# Side-chain replacements in a minibinder against an ArsR family regulator

A surface that mixes hydrocarbon with charge poses a chemical problem: a binder must cover the nonpolar side chains without stripping water from their charged neighbours and leaving them unpaired. This largely helical site, on an ArsR family transcriptional regulator from Micromonospora, set leucine, isoleucine and alanine among arginine and aspartate.

Target sequence, possibly one domain of the protein: MPDLDLAFAALGDPVRRALVTRLAHGDATVGELAEPFDLTPQAISHHVGVLRRCGLVEQRREGTRRPCRLRADQLALIGTWIDEQRRAWNDRLDALDAHLTDEKGGR

Starting binder, 80 residues: SISPPITFFIILILALFIKGEIEEAFRVAEKLLKLLNKVMGGKVSSEKLEKLKEKAKKDPKETMSELIEFFSEAQKEVNQ

Predicted structure:
Amino acid sequence: MPDLDLAFAALGDPVRRALVTRLAHGDATVGELAEPFDLTPQAISHHVGVLRRCGLVEQRREGTRRPCRLRADQLALIGTWIDEQRRAWNDRLDALDAHLTDEKGGR
Amino acid sequence: SISPPITFFIILILALFIKGEIEEAFRVAEKLLKLLNKVMGGKVSSEKLEKLKEKAKKDPKETMSELIEFFSEAQKEVNQ
């Protein structure tokens, strides 16, 4: 199970979300990730480091290459957990919306 | 402020796409669009979302990238 606090913090950044969608297309080195984003390899390496620490990305040595890979299984686990919370949250949001409407109307 | 709900929905959409739950991802995307329209005075068109739904039938991976970018850009505008 990935660390949910770290994963949510990591995916709050739009660059890191874009990196995740890119890695869903296939593995890539830091250099390959950097080109489409107009970012330095150093900047991309920092973002990859954040994604690795929360368990969403892994990096392996393949000869002289170090490709990054999305841990799609870990992201899917996060999705399952969010989906379970969403159902309960919808009920609470409906109750809150009704309460706020009554208070505004009661001016 | 609606910034925390926007981030939560973007992450949920991304995760649902990765799970292969494309139809559910778009149901969540429609809810996020409604939220954005409340904040931006109805300025965010649903036409692009409808086009992306059709595209997802042919190219789900590219559609995921485009959808996440779409909502990330909209979030950036709300924060300005």

All structures and effects described here came from computational prediction, and none was measured.

The binder's first helix initially laid I10 against target R17, I11 against target F8 and L11, and L12 against target I82 and R86. Further along, L14 met target V20, I18 met target A72 and L75, and K19 lay by target A76, G79 and T80. The fourth helix covered target T21, A24 and H25 and hydrogen-bonded to target R17, while the second contributed a salt bridge from E24 to target R86.

Each variant was made from the working design, the best so far, and compared with it. Replacement positions always refer to the binder.

## F to Y at position 9

Replacing F with Y at position 9 was predicted to be advantageous, and Y9 entered the working design. The phenylalanine had no consistent partner, whereas the tyrosine grazed target N90. Its hydroxyl may have suited this polar neighbour, although so light a contact explains little.

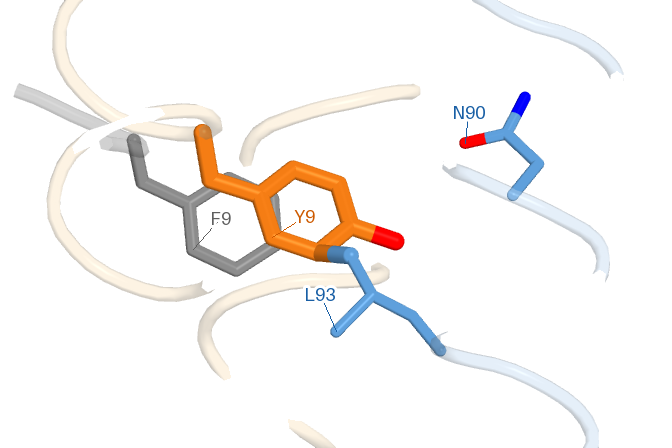
F to Y at binder position 9 with target N90 and L93, showing the old side chain in gray, the new in orange and target residues in blue. These views use one predicted model apiece and draw its polar contacts as dashes; some don't hold up in repeat predictions, and the text doesn't count them.

## L to V at position 12

The calculation strongly disfavored L to V at position 12, so leucine stayed. Both side chains rested against target I82 and R86. Valine is shorter and branches next to the backbone, so it may have fitted those partners less closely or supported the helix less well.

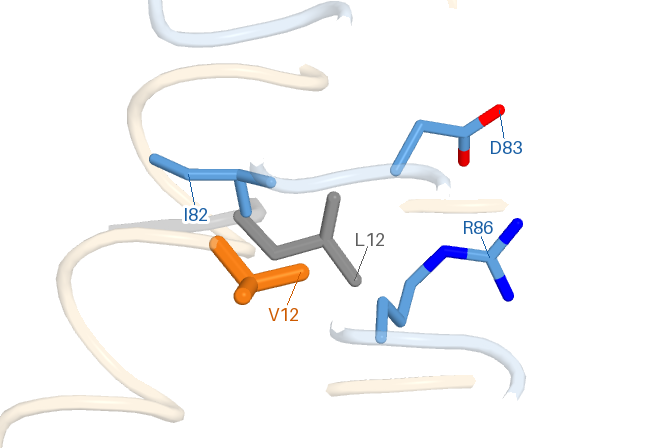
L to V at binder position 12, with target I82, D83 and R86.

## K to L at position 38 and Q to N at position 75

Combining K to L at position 38 with Q to N at position 75 gave a much poorer predicted binder, which was discarded. Binder K38 had lacked a stable contact, while Q75 had hydrogen-bonded to target R17. The variant could not be placed reliably on the target. Asparagine's shorter reach was a plausible cause, but the replacements were not separated.

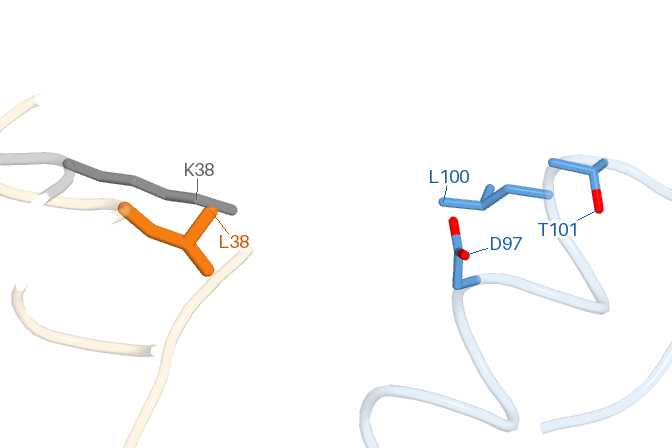
K to L at binder position 38, with target D97, L100 and T101.

## I to T at position 10 and E to H at position 62

With I to T at position 10 and E to H at position 62, the modelled interface deteriorated sharply, and neither was kept. Binder I10 had leaned on target R17, and E62 had brushed target H25; afterwards the binder's placement was uncertain. Threonine may have offered too little nonpolar surface to the arginine's hydrocarbon stem, though either replacement could have been responsible.

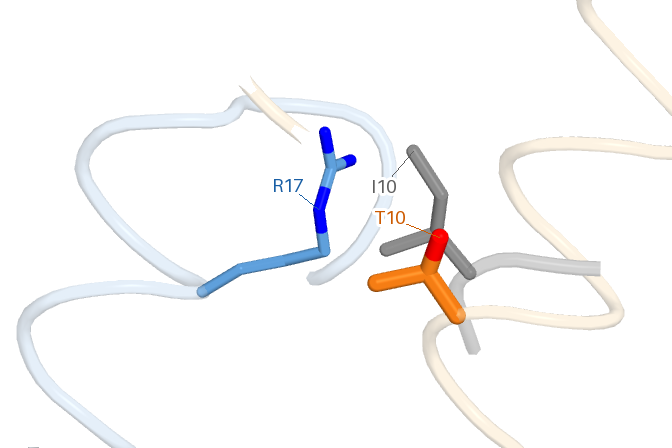
I to T at binder position 10, with target R17.

## Q to K at position 75

Q to K at position 75 was predicted to be severely damaging and was dropped. Glutamine had hydrogen-bonded to target R17, but with lysine no dependable arrangement of the complex emerged. An amide oxygen can accept a hydrogen bond from arginine. Charged lysine cannot, and it probably added repulsion.

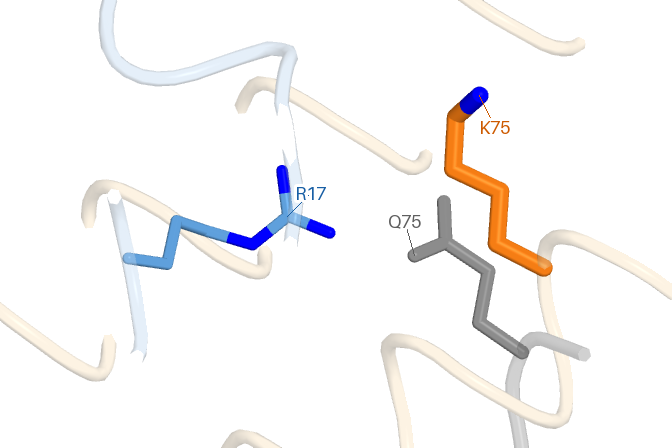
Q to K at binder position 75, with target R17.

## Y to W at position 9 and S to D at position 65

The variant carrying Y to W at position 9 and S to D at position 65 was predicted to bind far more weakly and was set aside. Tryptophan exchanged a faint contact with target N90 for packing against target R86 and L93. Aspartate lay against target H25 and hydrogen-bonded to it, where serine had only skimmed target T21 and H25.

Meanwhile, binder I18 left target A72, and binder K61 lost its hydrogen bond to the backbone of target A24. The local gains may have come at the expense of the overall fit.

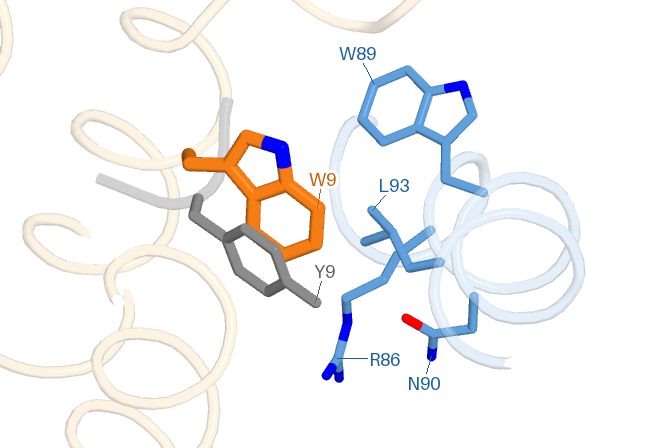
Y to W at binder position 9, with target R86, W89, N90 and L93.

## K to D at position 19 and E to A at position 62

Together, K to D at position 19 and E to A at position 62 were heavily disfavored by the calculation and were not retained. Aspartate lost lysine's contact with target A76, while position 62 remained marginal to target H25. Binder P5 gained target W89, I18 traded target A72 for A24, and K61 lost its bond to the target backbone. Aspartate may have been too short or unsuitably charged, but its effect was not isolated.

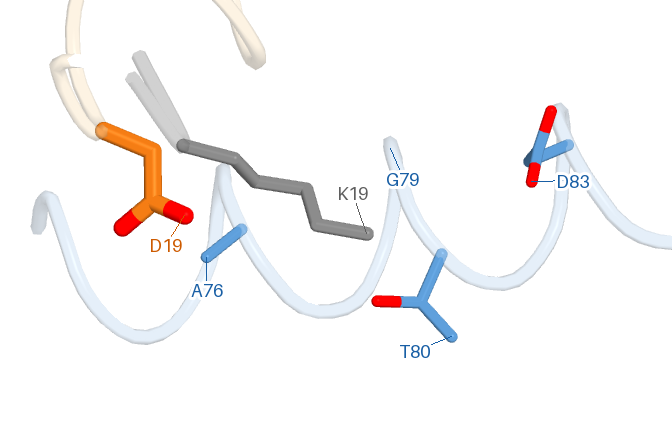
K to D at binder position 19, with target A76, G79, T80 and D83.

## K to Y at position 31

K to Y at position 31 made a poorer predicted binder, so lysine remained. It had only grazed target N90, whereas tyrosine settled against target L93. That apparently useful nonpolar contact did not explain the decline.

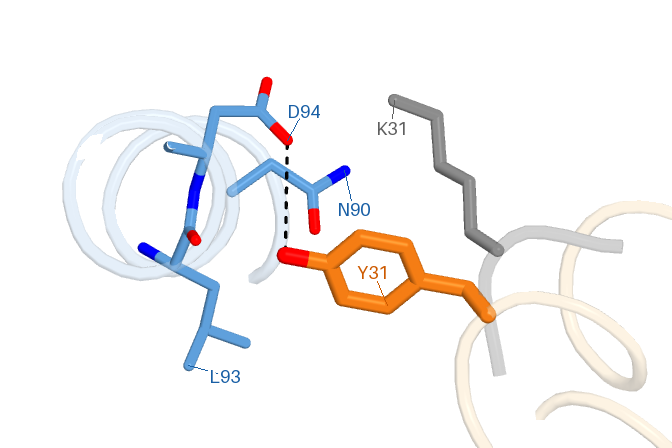
K to Y at binder position 31, with target N90, L93 and D94.

## S to D at position 65

On its own, S to D at position 65 was predicted to be damaging and was rejected. A hydrogen bond to target H25 again replaced serine's light contacts, and binder I18 gained target A24, but binder K61 lost its bond to that alanine's backbone. The exchange may have been unfavorable. The steeper decline of the earlier pair suggested that W9 had added a cost of its own.

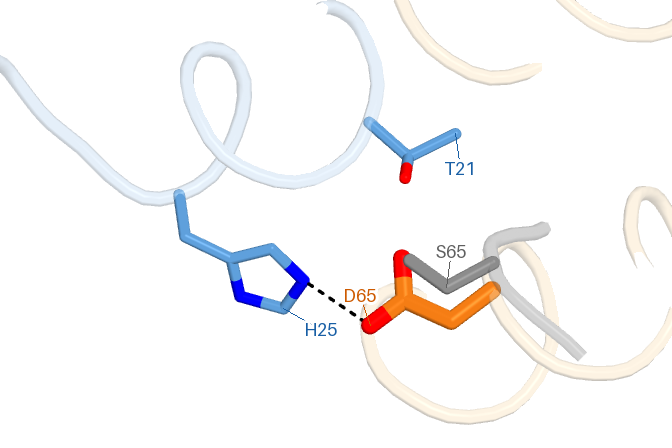
S to D at binder position 65, with target T21 and H25.

## L to E at position 12 and I to V at position 18

The modelled interface improved with L to E at position 12 and I to V at position 18, and both joined Y9 in the working design. Glutamate preserved leucine's contact with target I82 and formed a salt bridge with target R86, despite lying against the like-charged target D83. Its methylene groups and terminal carboxylate plausibly suited this mixed patch.

Valine retained target A72 and L75 and added target L70, while binder K61 lost its bond to target A24. Neither replacement could be credited alone.

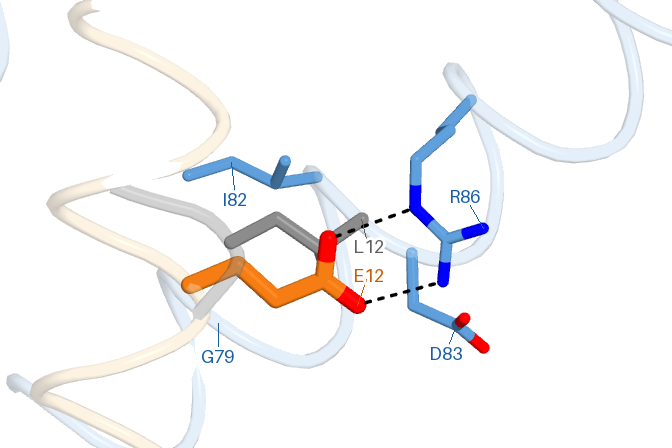
L to E at binder position 12, with target G79, I82, D83 and R86.

## A to L at position 15

After A to L at position 15, predicted binding was much weaker, and alanine was retained. Both residues touched target L75, but with leucine the binder shifted. Binder E12 lost its packing with target I82 and D83, and V18 left target A72. New contacts with target W89, L93 and D97 did not compensate. The larger side chain probably acted as a wedge between closely fitted helices.

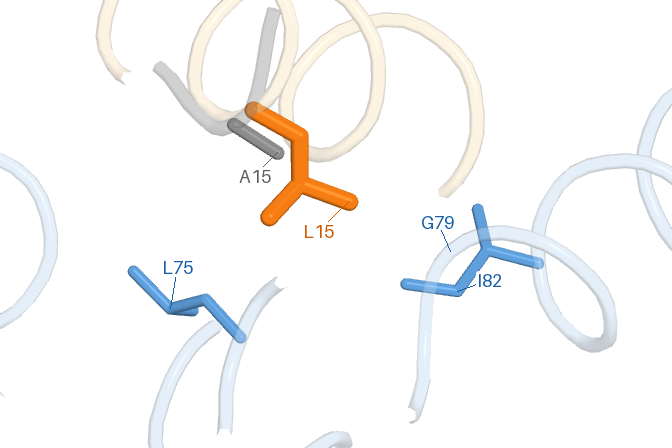
A to L at binder position 15, with target L75, G79 and I82.

## L to T at position 14

L to T at position 14 caused a large deterioration in the modelled interface and was discarded. Leucine had sat against target V20, whereas threonine made only glancing contact with target V20, T21 and L75. A short, polar side chain probably left this patch underfilled.

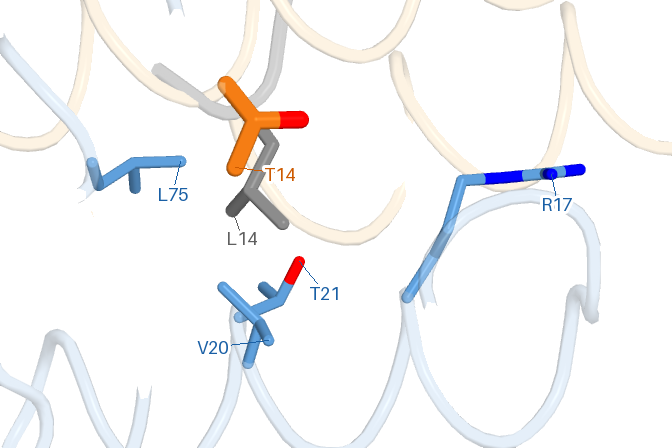
L to T at binder position 14, with target R17, V20, T21 and L75.

## E to Q at position 12

E to Q at position 12 was disfavored by the calculation, leaving glutamate in place. Glutamine still touched target I82 and hydrogen-bonded to target D83 and R86, but the salt bridge was gone. Because these side chains are similar in shape, the comparison suggested that attraction to the arginine outweighed repulsion from the aspartate.

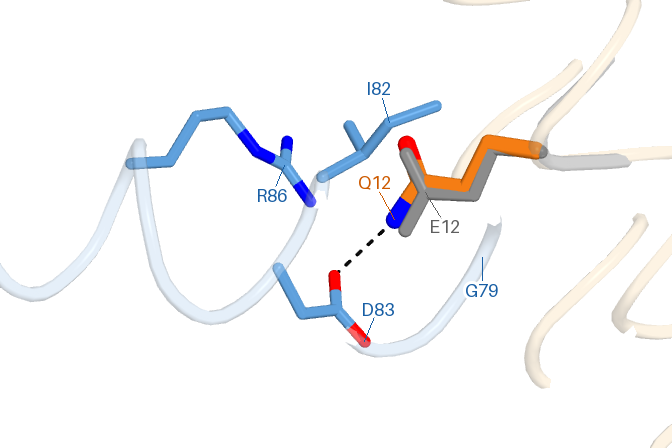
E to Q at binder position 12, with target G79, I82, D83 and R86.

## K to L at position 19

Changing K to L at position 19 produced a far poorer predicted binder, and lysine stayed. Both residues contacted target A76, so the contacts offered no explanation. Lysine's length or positive charge may have mattered, since both leucine and the earlier aspartate lacked them.

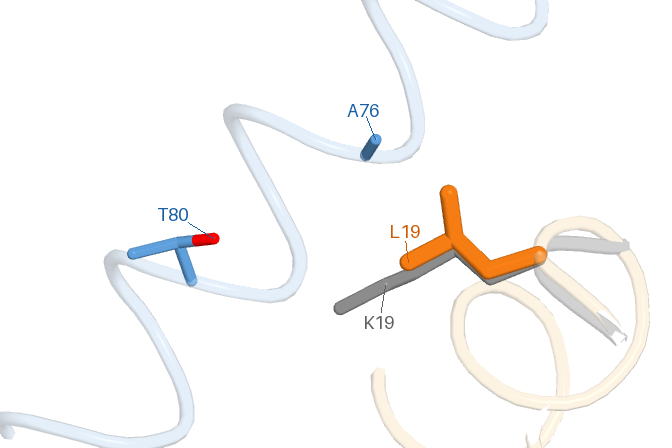
K to L at binder position 19, with target A76 and T80.

## E to I at position 12 and E to R at position 24

The pairing of E to I at position 12 and E to R at position 24 was predicted to be highly damaging and was dropped. Isoleucine lay against target I82, D83 and R86 without a salt bridge. Binder E24 had by now paired with target R87, but arginine found no lasting partner. Losing these charge pairs probably outweighed new packing by binder P5, T7 and F8, although each replacement's share was unknown.

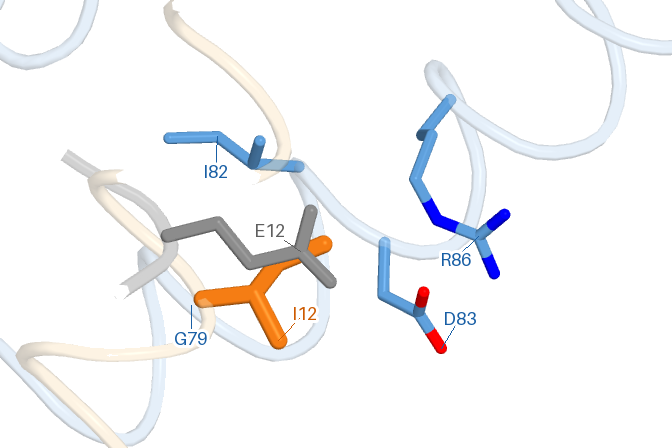
E to I at binder position 12, with target G79, I82, D83 and R86.

## V to L at position 28

V to L at position 28 was predicted to be tolerated, with essentially no change, and the working design kept valine. Leucine made fuller contact with target R86, and binder E24 no longer sat near target D83. Neither difference brought a clear benefit.

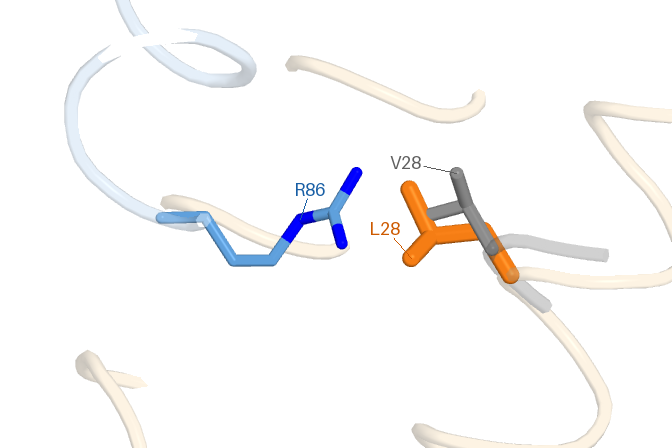
V to L at binder position 28, with target R86.

## L to M at position 14

With L to M at position 14, the variant was predicted to bind more tightly and became the working design. Methionine kept leucine's contact with target V20 and also reached target R17. Its long, flexible chain may have followed the surface better, even though binder Y9 lost a contact with target R86 and V18 withdrew from target L70 and A72.

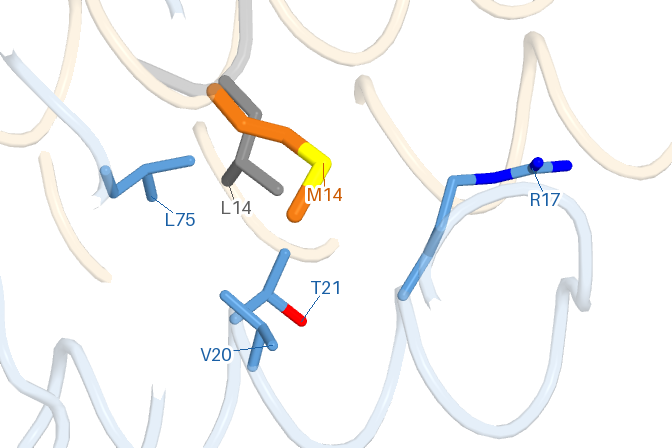
L to M at binder position 14, with target R17, V20, T21 and L75.

## The final design and what this target wants

The best design combined F to Y at position 9, L to E at position 12, L to M at position 14 and I to V at position 18. It was a far better predicted binder than the start, with a confidently modelled interface.

Final sequence: SISPPITFYIIEIMALFVKGEIEEAFRVAEKLLKLLNKVMGGKVSSEKLEKLKEKAKKDPKETMSELIEFFSEAQKEVNQ

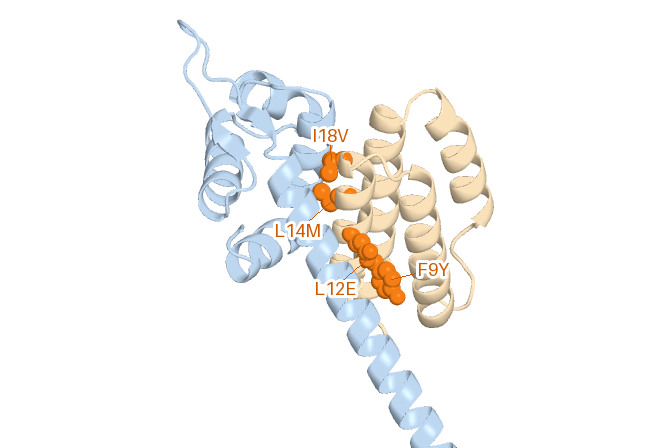
The final complex, with the target in pale blue, the binder in pale orange and side chains that differ from the start as orange spheres.

The predictions favored a mostly nonpolar first helix: I10 against target R17, I11 against target F8, L11 and I82, a long methionine at position 14 across target R17 and V20, and small A15 alongside V18 at target L75. Charge had specific places, with glutamate at position 12 pairing with target R86 and lysine at position 19 beside target A76. On the fourth helix, the favored design kept neutral S72 and Q75 hydrogen-bonded to target R17, while binder K61, M64 and I68 covered target T21, A24 and H25.

The calculation disfavored bulk at position 15, a short polar residue at 14, valine or glutamine at 12, leucine at 19, tyrosine at 31, aspartate at 65 and positive charge at 75. Extra contacts at the margins were a poor guide to predicted improvement, which more often accompanied a match of length and charge along the first helix.